# Shaping a nanobody against a RelE/ParE family toxin

The starting design is a 126-residue nanobody (VHH) modelled against a type II toxin-antitoxin system RelE/ParE family toxin from Vibrionales. Its CDR2 lies along a strand of the toxin, and its CDR3 rests across the neighboring helices.

Target sequence: MTTIEYTDTFEQLLDALINYLSDYSSEVAVIERIEALLDRFEALVSDNPHAANIAPSLLELGVKNFREFHLDRFRIIYRTLPSAHPKETRVIVDVFALQKQNLEQLLIQHCILYK

Starting design: QVQLVETGGGLVQPGGSLRLSCTASGFTFSDYSMRWVRQAPGKGLEWLSGISGKGTVITYADSVKGRFTISRDNAKNTLYLQMNSLQPDDTAVYFCAADRGSAILDKYYPERADYWGQGTQVTVSS

Computed backbone of the complex, before any changes:
């Protein structure tokens, strides 16, 4: 059984990205696009929490515990944790960003990585 | 025909607890994210909590986090909201709603759902 937990950092980044993209499209269109992405992401990780590759840009920094899903020029960074309960895998979703955004700087800004 | 029917509302003293139920029919319950929304007298809709179709994603508004617990039983086509530590500010009509998509986006559009229940009154008063 897979549970999906969105962190406060993810929610902050989601809010910021919706606000940013709404300058270029209607907010409704932005949210619909993100909804489709999140539906695909949640389906993927519910079926197989390890389906996405380890995040390449983080791997270059020696960080191996984050996975990266990307679709439609968005990136979702998540990790999997074992649970004390048998048969449960916890998916912790930390980052929502555009493909072109600097992932290292986002993680440092939100205290997920330290300089 | 789609139906969502809320039950379990009533009058409760401050600090008390209530458990709301929402029974669904007319659609494949497990395919839909469910949410609880309330409307206080003279106020707009306030999104409270959401749960994905399979129950894998659960979200809460800051105003109810730690006090309210959302759950669903897909075998019984029923959504629940356990409400603890109720205060007069919690007085409202409580609605369940069903929609497609991720539960985390519900807070941006509390009014937008495919299906709505009729609501059940919760009154918190001495």
């Amino acid at each position: 059984m897979t549970t999906i937990e969105y962190t406060d950092t993810f929610e902050q980044l989601l809010d910021a990205l919706i606000n940013y993209l709404s300058d270029y499209s209607s907010e409704v269109a932005v949210i619909e696009r993100i909804e489709a992405l999140l539906d695909r992401f949640e389906a993927l990780v519910s079926d197989n929490p390890h389906a996405a590759n380890i995040a390449p840009s983080l791997l270059e920094l020696g960080v191996k515990n984050f996975r990266e899903f990307h679709l439609d020029r968005f990136r979702i960074i998540y990790r999997t944790l074992p649970s004390a309960h048998p048969k449960e895998t916890r998916v912790i979703v930390d980052v929502f960003a555009l493909q072109k955004q600097n992932l290292e700087q986002l993680l440092i800004q939100h205290c997920i990585l330290y300089k | 025909q789609v139906q969502l029917v809320e039950t379990g509302g009533g009058l409760v003293q401050p600090g008390g607890s209530l458990r709301l139920s929402c029974t669904a029919s007319g659609f494949t319950f497990s395919d839909y994210s469910m949410r609880w929304v309330r409307q206080a007298p003279g106020k707009g809709l306030e999104w409270l909590s959401g749960i994905s179709g399979k129950g894998t994603v659960i979200t809460y508004a800051d105003s109810v986090k730690g006090r309210f617990t959302i759950s669903r039983d897909n075998a019984k086509n029923t959504l629940y909201l356990q409400m603890n530590s109720l205060q007069p500010d919690d007085t409202a009509v409580y609605f369940c709603a069903a929609d497609r998509g991720s539960a985390i986006l519900d807070k941006y559009y509390p009014e937008r759902a495919d299906y709505w229940g009729q609501g059940t009154q919760v009154t918190v008063s001495s």

Numbering runs sequentially along each chain and follows no antibody scheme. In CDR2, T56 forms a backbone-to-backbone hydrogen bond with target I4, and V57 sits against target I4, Y6 and E42. In CDR3, I104, L105, Y108 and Y109 cover a largely hydrophobic surface, while S102, K107 and R112 meet acidic side chains around it. Every structure and binding outcome here comes from computation, not experiment.

## CDR3 and the toxin's helices

What happens when S102I puts a branched hydrophobic side chain into CDR3? The ranking hardly moves. S102 touches target L38, hydrogen-bonds to E42 and makes a backbone hydrogen bond to D39. Isoleucine lies against target E35, L38, D39 and E42, and its backbone bonds to E35. The wider packing may simply offset the lost polar contact, and serine stays.

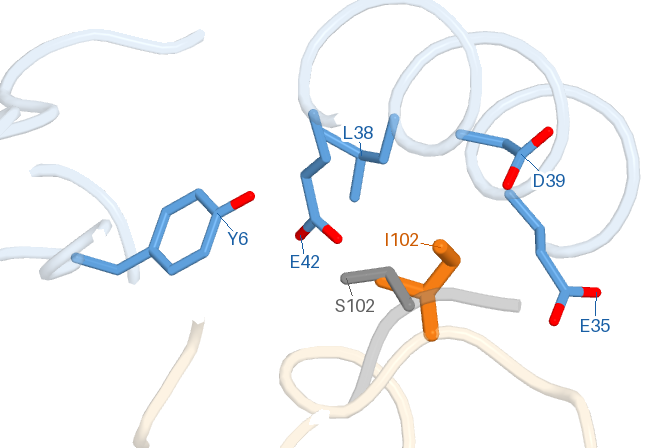
S102I beside target Y6, E35, L38, D39 and E42, with the old side chain in gray, the new one in orange and target residues in blue. Here and below, any dashes link polar atoms that lie close in one sampled model; a bond that most other predictions lack is treated as absent in the text.

How does G101E, one position earlier, compare with the starting design? It is predicted to weaken binding. G101 only grazes target E35 and D39, and the glutamate variant cannot be placed reliably. A likely reason is that it adds bulk where there is little room, along with negative charge beside two acids.

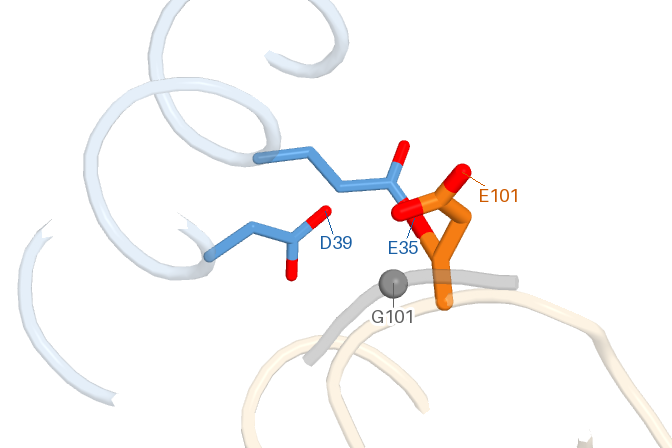
G101E near target E35 and D39.

What does an aromatic ring do in S102Y? Predicted affinity stays about level. Tyrosine rests on target L38, D39 and E42, hydrogen-bonding to the backbones of L38 and D39 and to the D39 side chain, but serine's bond to E42 is gone. Elsewhere, binder I104 trades target Y6 for L14, binder L105 trades L14 and L38 for I31, and binder T56 picks up E5. The interface seems to rearrange without a net gain, and the swap is not kept.

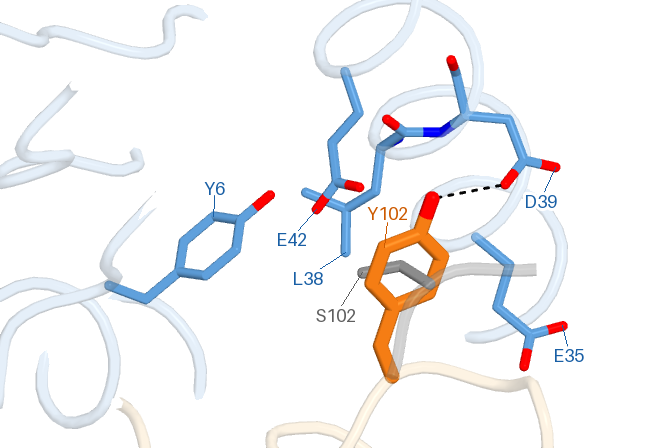
S102Y with target Y6, E35, L38, D39 and E42.

How does R112K, an exchange of positive side chains late in CDR3, fare? It ranks alongside the starting design, which is retained. R112 forms a salt bridge with target E35, whereas lysine holds no lasting contact with the toxin. That bridge therefore appears to contribute little.

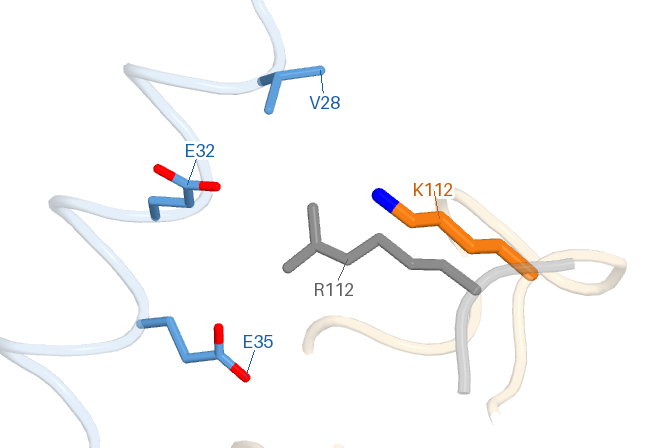
R112K near target V28, E32 and E35.

And R112Y at the same position? This swap underperforms in silico. No dependable pose emerges, so there are no new contacts to inspect. Losing the bridge to target E35 is an unlikely explanation by itself, since lysine loses it too. The position may prefer a flexible, positive side chain near this acidic surface.

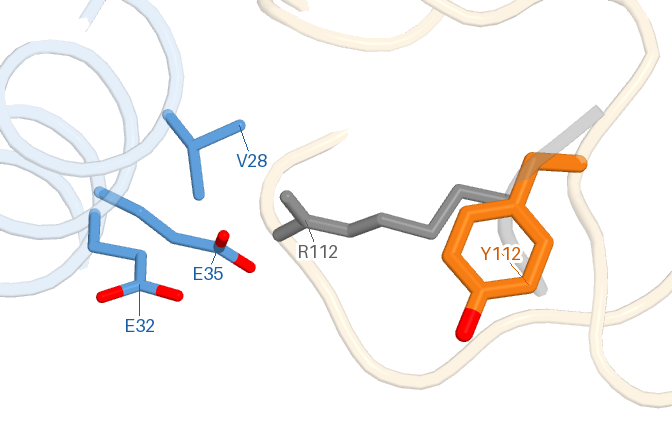
R112Y near target V28, E32 and E35.

What follows when Y108V shrinks a CDR3 side chain? The computed result is essentially a tie, and tyrosine stays. Y108 hydrogen-bonds to target D15 and lies against D15, I18 and I31, while valine reaches only D15. Binder K107 loses its salt bridge to D15 but settles against target E11, and binder I104 gains target F10 and L14. These added contacts may compensate for the missing ring.

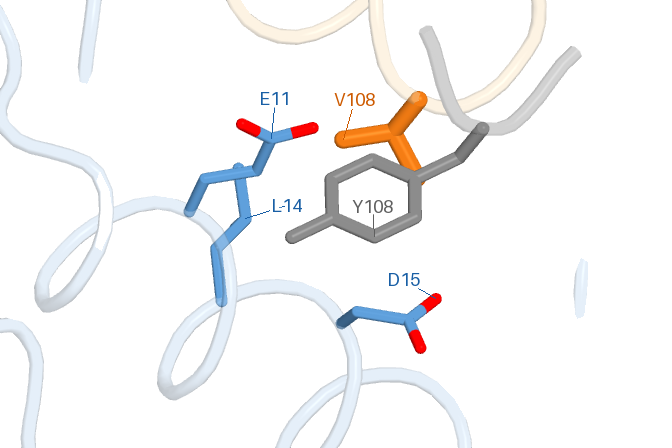
Y108V with target E11, L14 and D15, the old binder laid onto the new pose.

How does the larger ring of Y109W affect the design? It leaves the ranking much as it was. Y109 contacts target V28 and I31 and hydrogen-bonds to the V28 backbone. Tryptophan keeps both neighbors and adds E32, but the hydrogen bond disappears and binder L105 loses target L14. Gains and losses plausibly cancel, and the starting design remains the best design so far.

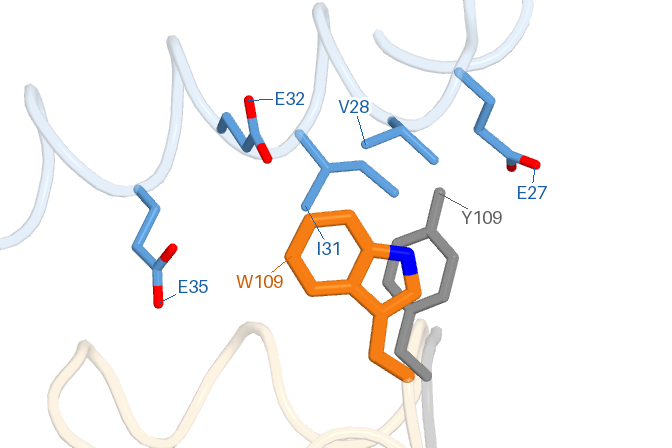
Y109W among target E27, V28, I31, E32 and E35.

## The CDR2 strand pairing and the patch around target D15

What does T56N do in CDR2? It is expected to enhance affinity, and this variant becomes the best design so far. Asparagine preserves the backbone pairing with target I4 and adds hydrogen bonds to target S46 and the backbone of T2. Its amide reaches farther than threonine's hydroxyl and can both donate and accept, which probably suits this polar site.

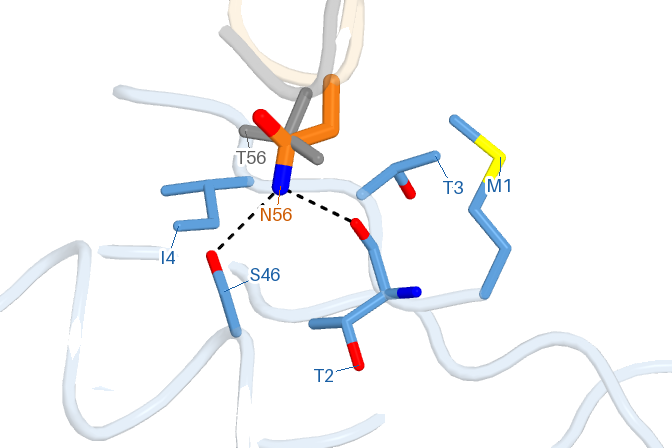
T56N beside target M1, T2, T3, I4 and S46.

With N56 in place, how does Y108V fare? Predicted binding is again about unchanged, so Y108 is retained. Tyrosine contacts target L14, D15, I18 and I31 and hydrogen-bonds to D15, whereas valine merely brushes E11, L14 and D15. Binder K65 loses a salt bridge to target D8, and binder D99 comes near the like-charged target E35. Once more binder I104 gains target F10 and L14, perhaps cushioning the losses.

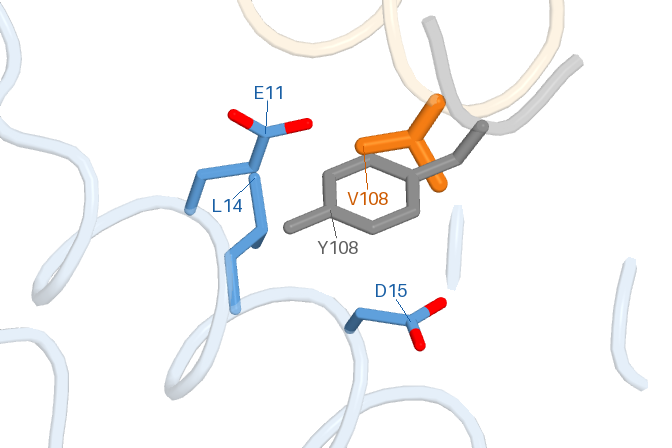
Y108V near target E11, L14 and D15, with the old binder superimposed on the new pose.

What if N56F places a hydrophobic ring in CDR2? The variant ranks lower than the best design so far. Its pose is uncertain, but phenylalanine cannot supply asparagine's side-chain hydrogen bonds to target T2 and S46. Its bulk may also disturb the backbone pairing with I4. N56 stays.

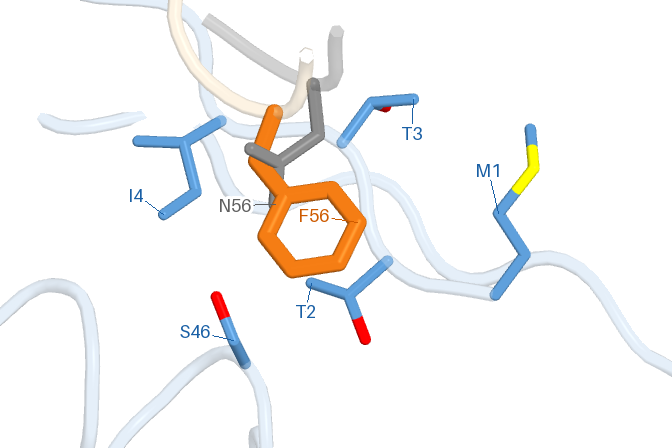
N56F beside target M1, T2, T3, I4 and S46.

## The CDR3 loop and its packing

What is the effect of A103P within CDR3? It is predicted to boost binding by a large margin and is carried forward with N56. Neither alanine nor proline makes a stable contact with the toxin, so contacts do not explain the gain. Proline restricts backbone motion and may hold the loop in a shape that presents its neighbors well.

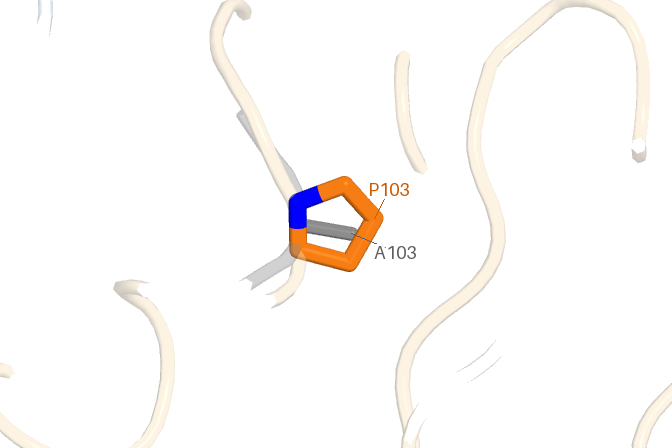
A103P, with no target residue close enough to be drawn.

How does removing a hydroxyl through Y109F play out? The two versions rank about equally, and tyrosine is kept. In the best design so far, Y109 simply leans on target I31, and phenylalanine does the same. The ring appears sufficient for this hydrophobic contact.

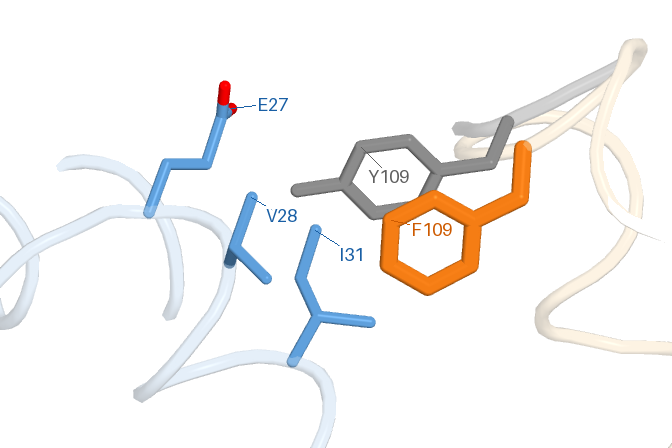
Y109F near target E27, V28 and I31.

What comes of G101N, which adds a neutral polar side chain? It is expected to reduce affinity and is dropped. Where glycine skims target E35 and D39, asparagine presses against E35 and hydrogen-bonds to D39. However, binder S102 loses target L38, and binder Y108 loses target L14. Together with G101E, this suggests that the loop needs glycine's small size or backbone freedom more than an added contact.

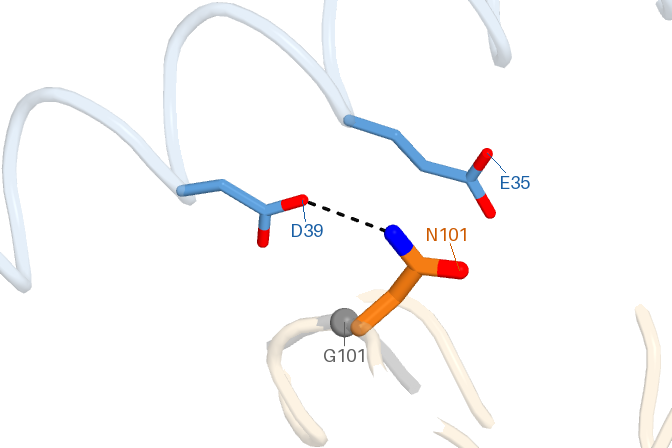
G101N with target E35 and D39.

Where does S102V land? It outperforms the best design so far in silico and takes its place. Serine touches target L38 and hydrogen-bonds to E42. Valine nestles against E35, L38, D39 and E42, with a backbone hydrogen bond to E35. Binder V57 gains target E42 and binder L105 gains target L14, although binder D62 approaches the like-charged target D8.

Even acidic side chains have carbon stems, and a compact hydrophobic group may fit well among them. Isoleucine makes the same contacts in the first round without a gain, but that design lacks N56 and P103, so either size or context could account for the difference.

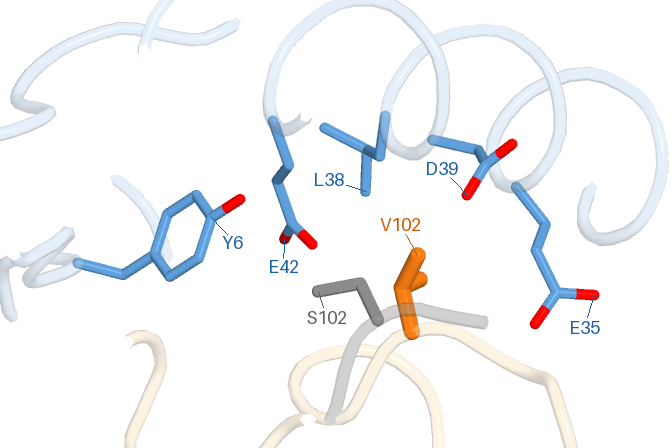
S102V among target Y6, E35, L38, D39 and E42.

What does Y108V do in a design carrying N56, P103 and V102? Here it is predicted to diminish binding sharply. Tyrosine covers target L14, I18 and I31 and hydrogen-bonds to D15, while valine scarcely reaches L14 and D15. Binder K107 also loses its salt bridge to D15. New contacts from binder I104 to target L14, K107 to E11 and Y109 to E27 evidently fall short of compensating.

A stiffer loop may be less able to adjust to the missing ring. P103 and V102 have both arrived since this swap was last neutral, however, so neither can be singled out.

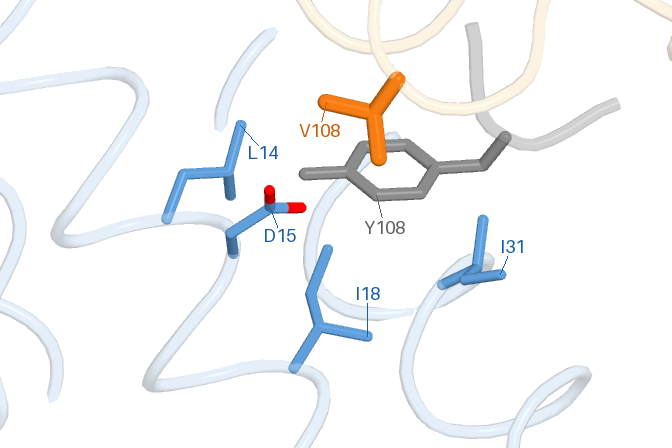
Y108V beside target L14, D15, I18 and I31.

## The whole interface

The best design overall is T56N/S102V/A103P. It ranks far higher than the starting design, and its interface is predicted with confidence.

Final design: QVQLVETGGGLVQPGGSLRLSCTASGFTFSDYSMRWVRQAPGKGLEWLSGISGKGNVITYADSVKGRFTISRDNAKNTLYLQMNSLQPDDTAVYFCAADRGVPILDKYYPERADYWGQGTQVTVSS

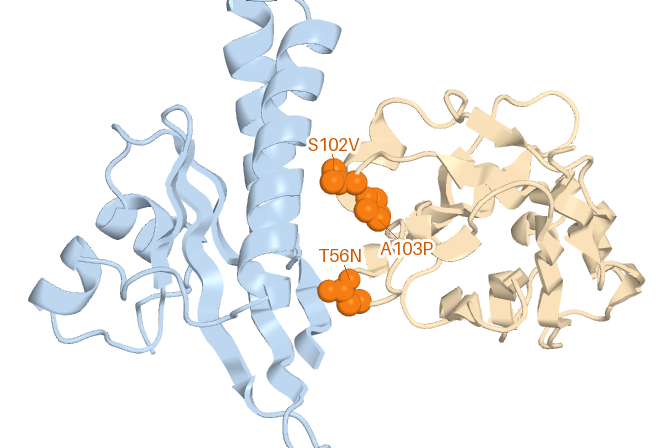
The final complex, with the target in pale blue, the binder in pale orange and the T56N/S102V/A103P side chains as orange spheres.

Along the toxin's strand, the predictions favor backbone pairing with target I4, supported by a small amide at binder position 56 and the packing of V57. On the helices, they favor a compact hydrophobic residue at 102, with I104 and L105 alongside, and a tyrosine at 108 that spans target L14, I18 and I31 while bonding to D15. Glycine at 101 and proline at 103 are preferred, probably for loop shape. In the model, binder K107 pairs with target E11 and D15, and framework K65 with D8 and E11, though no swap tests either lysine.

Position 109 accepts each aromatic ring tried, and 112 accepts arginine or lysine. The predictions argue against larger residues at 101, phenylalanine at 56, tyrosine at 112, and trimming the ring at 108 once the rest of the final loop is in place.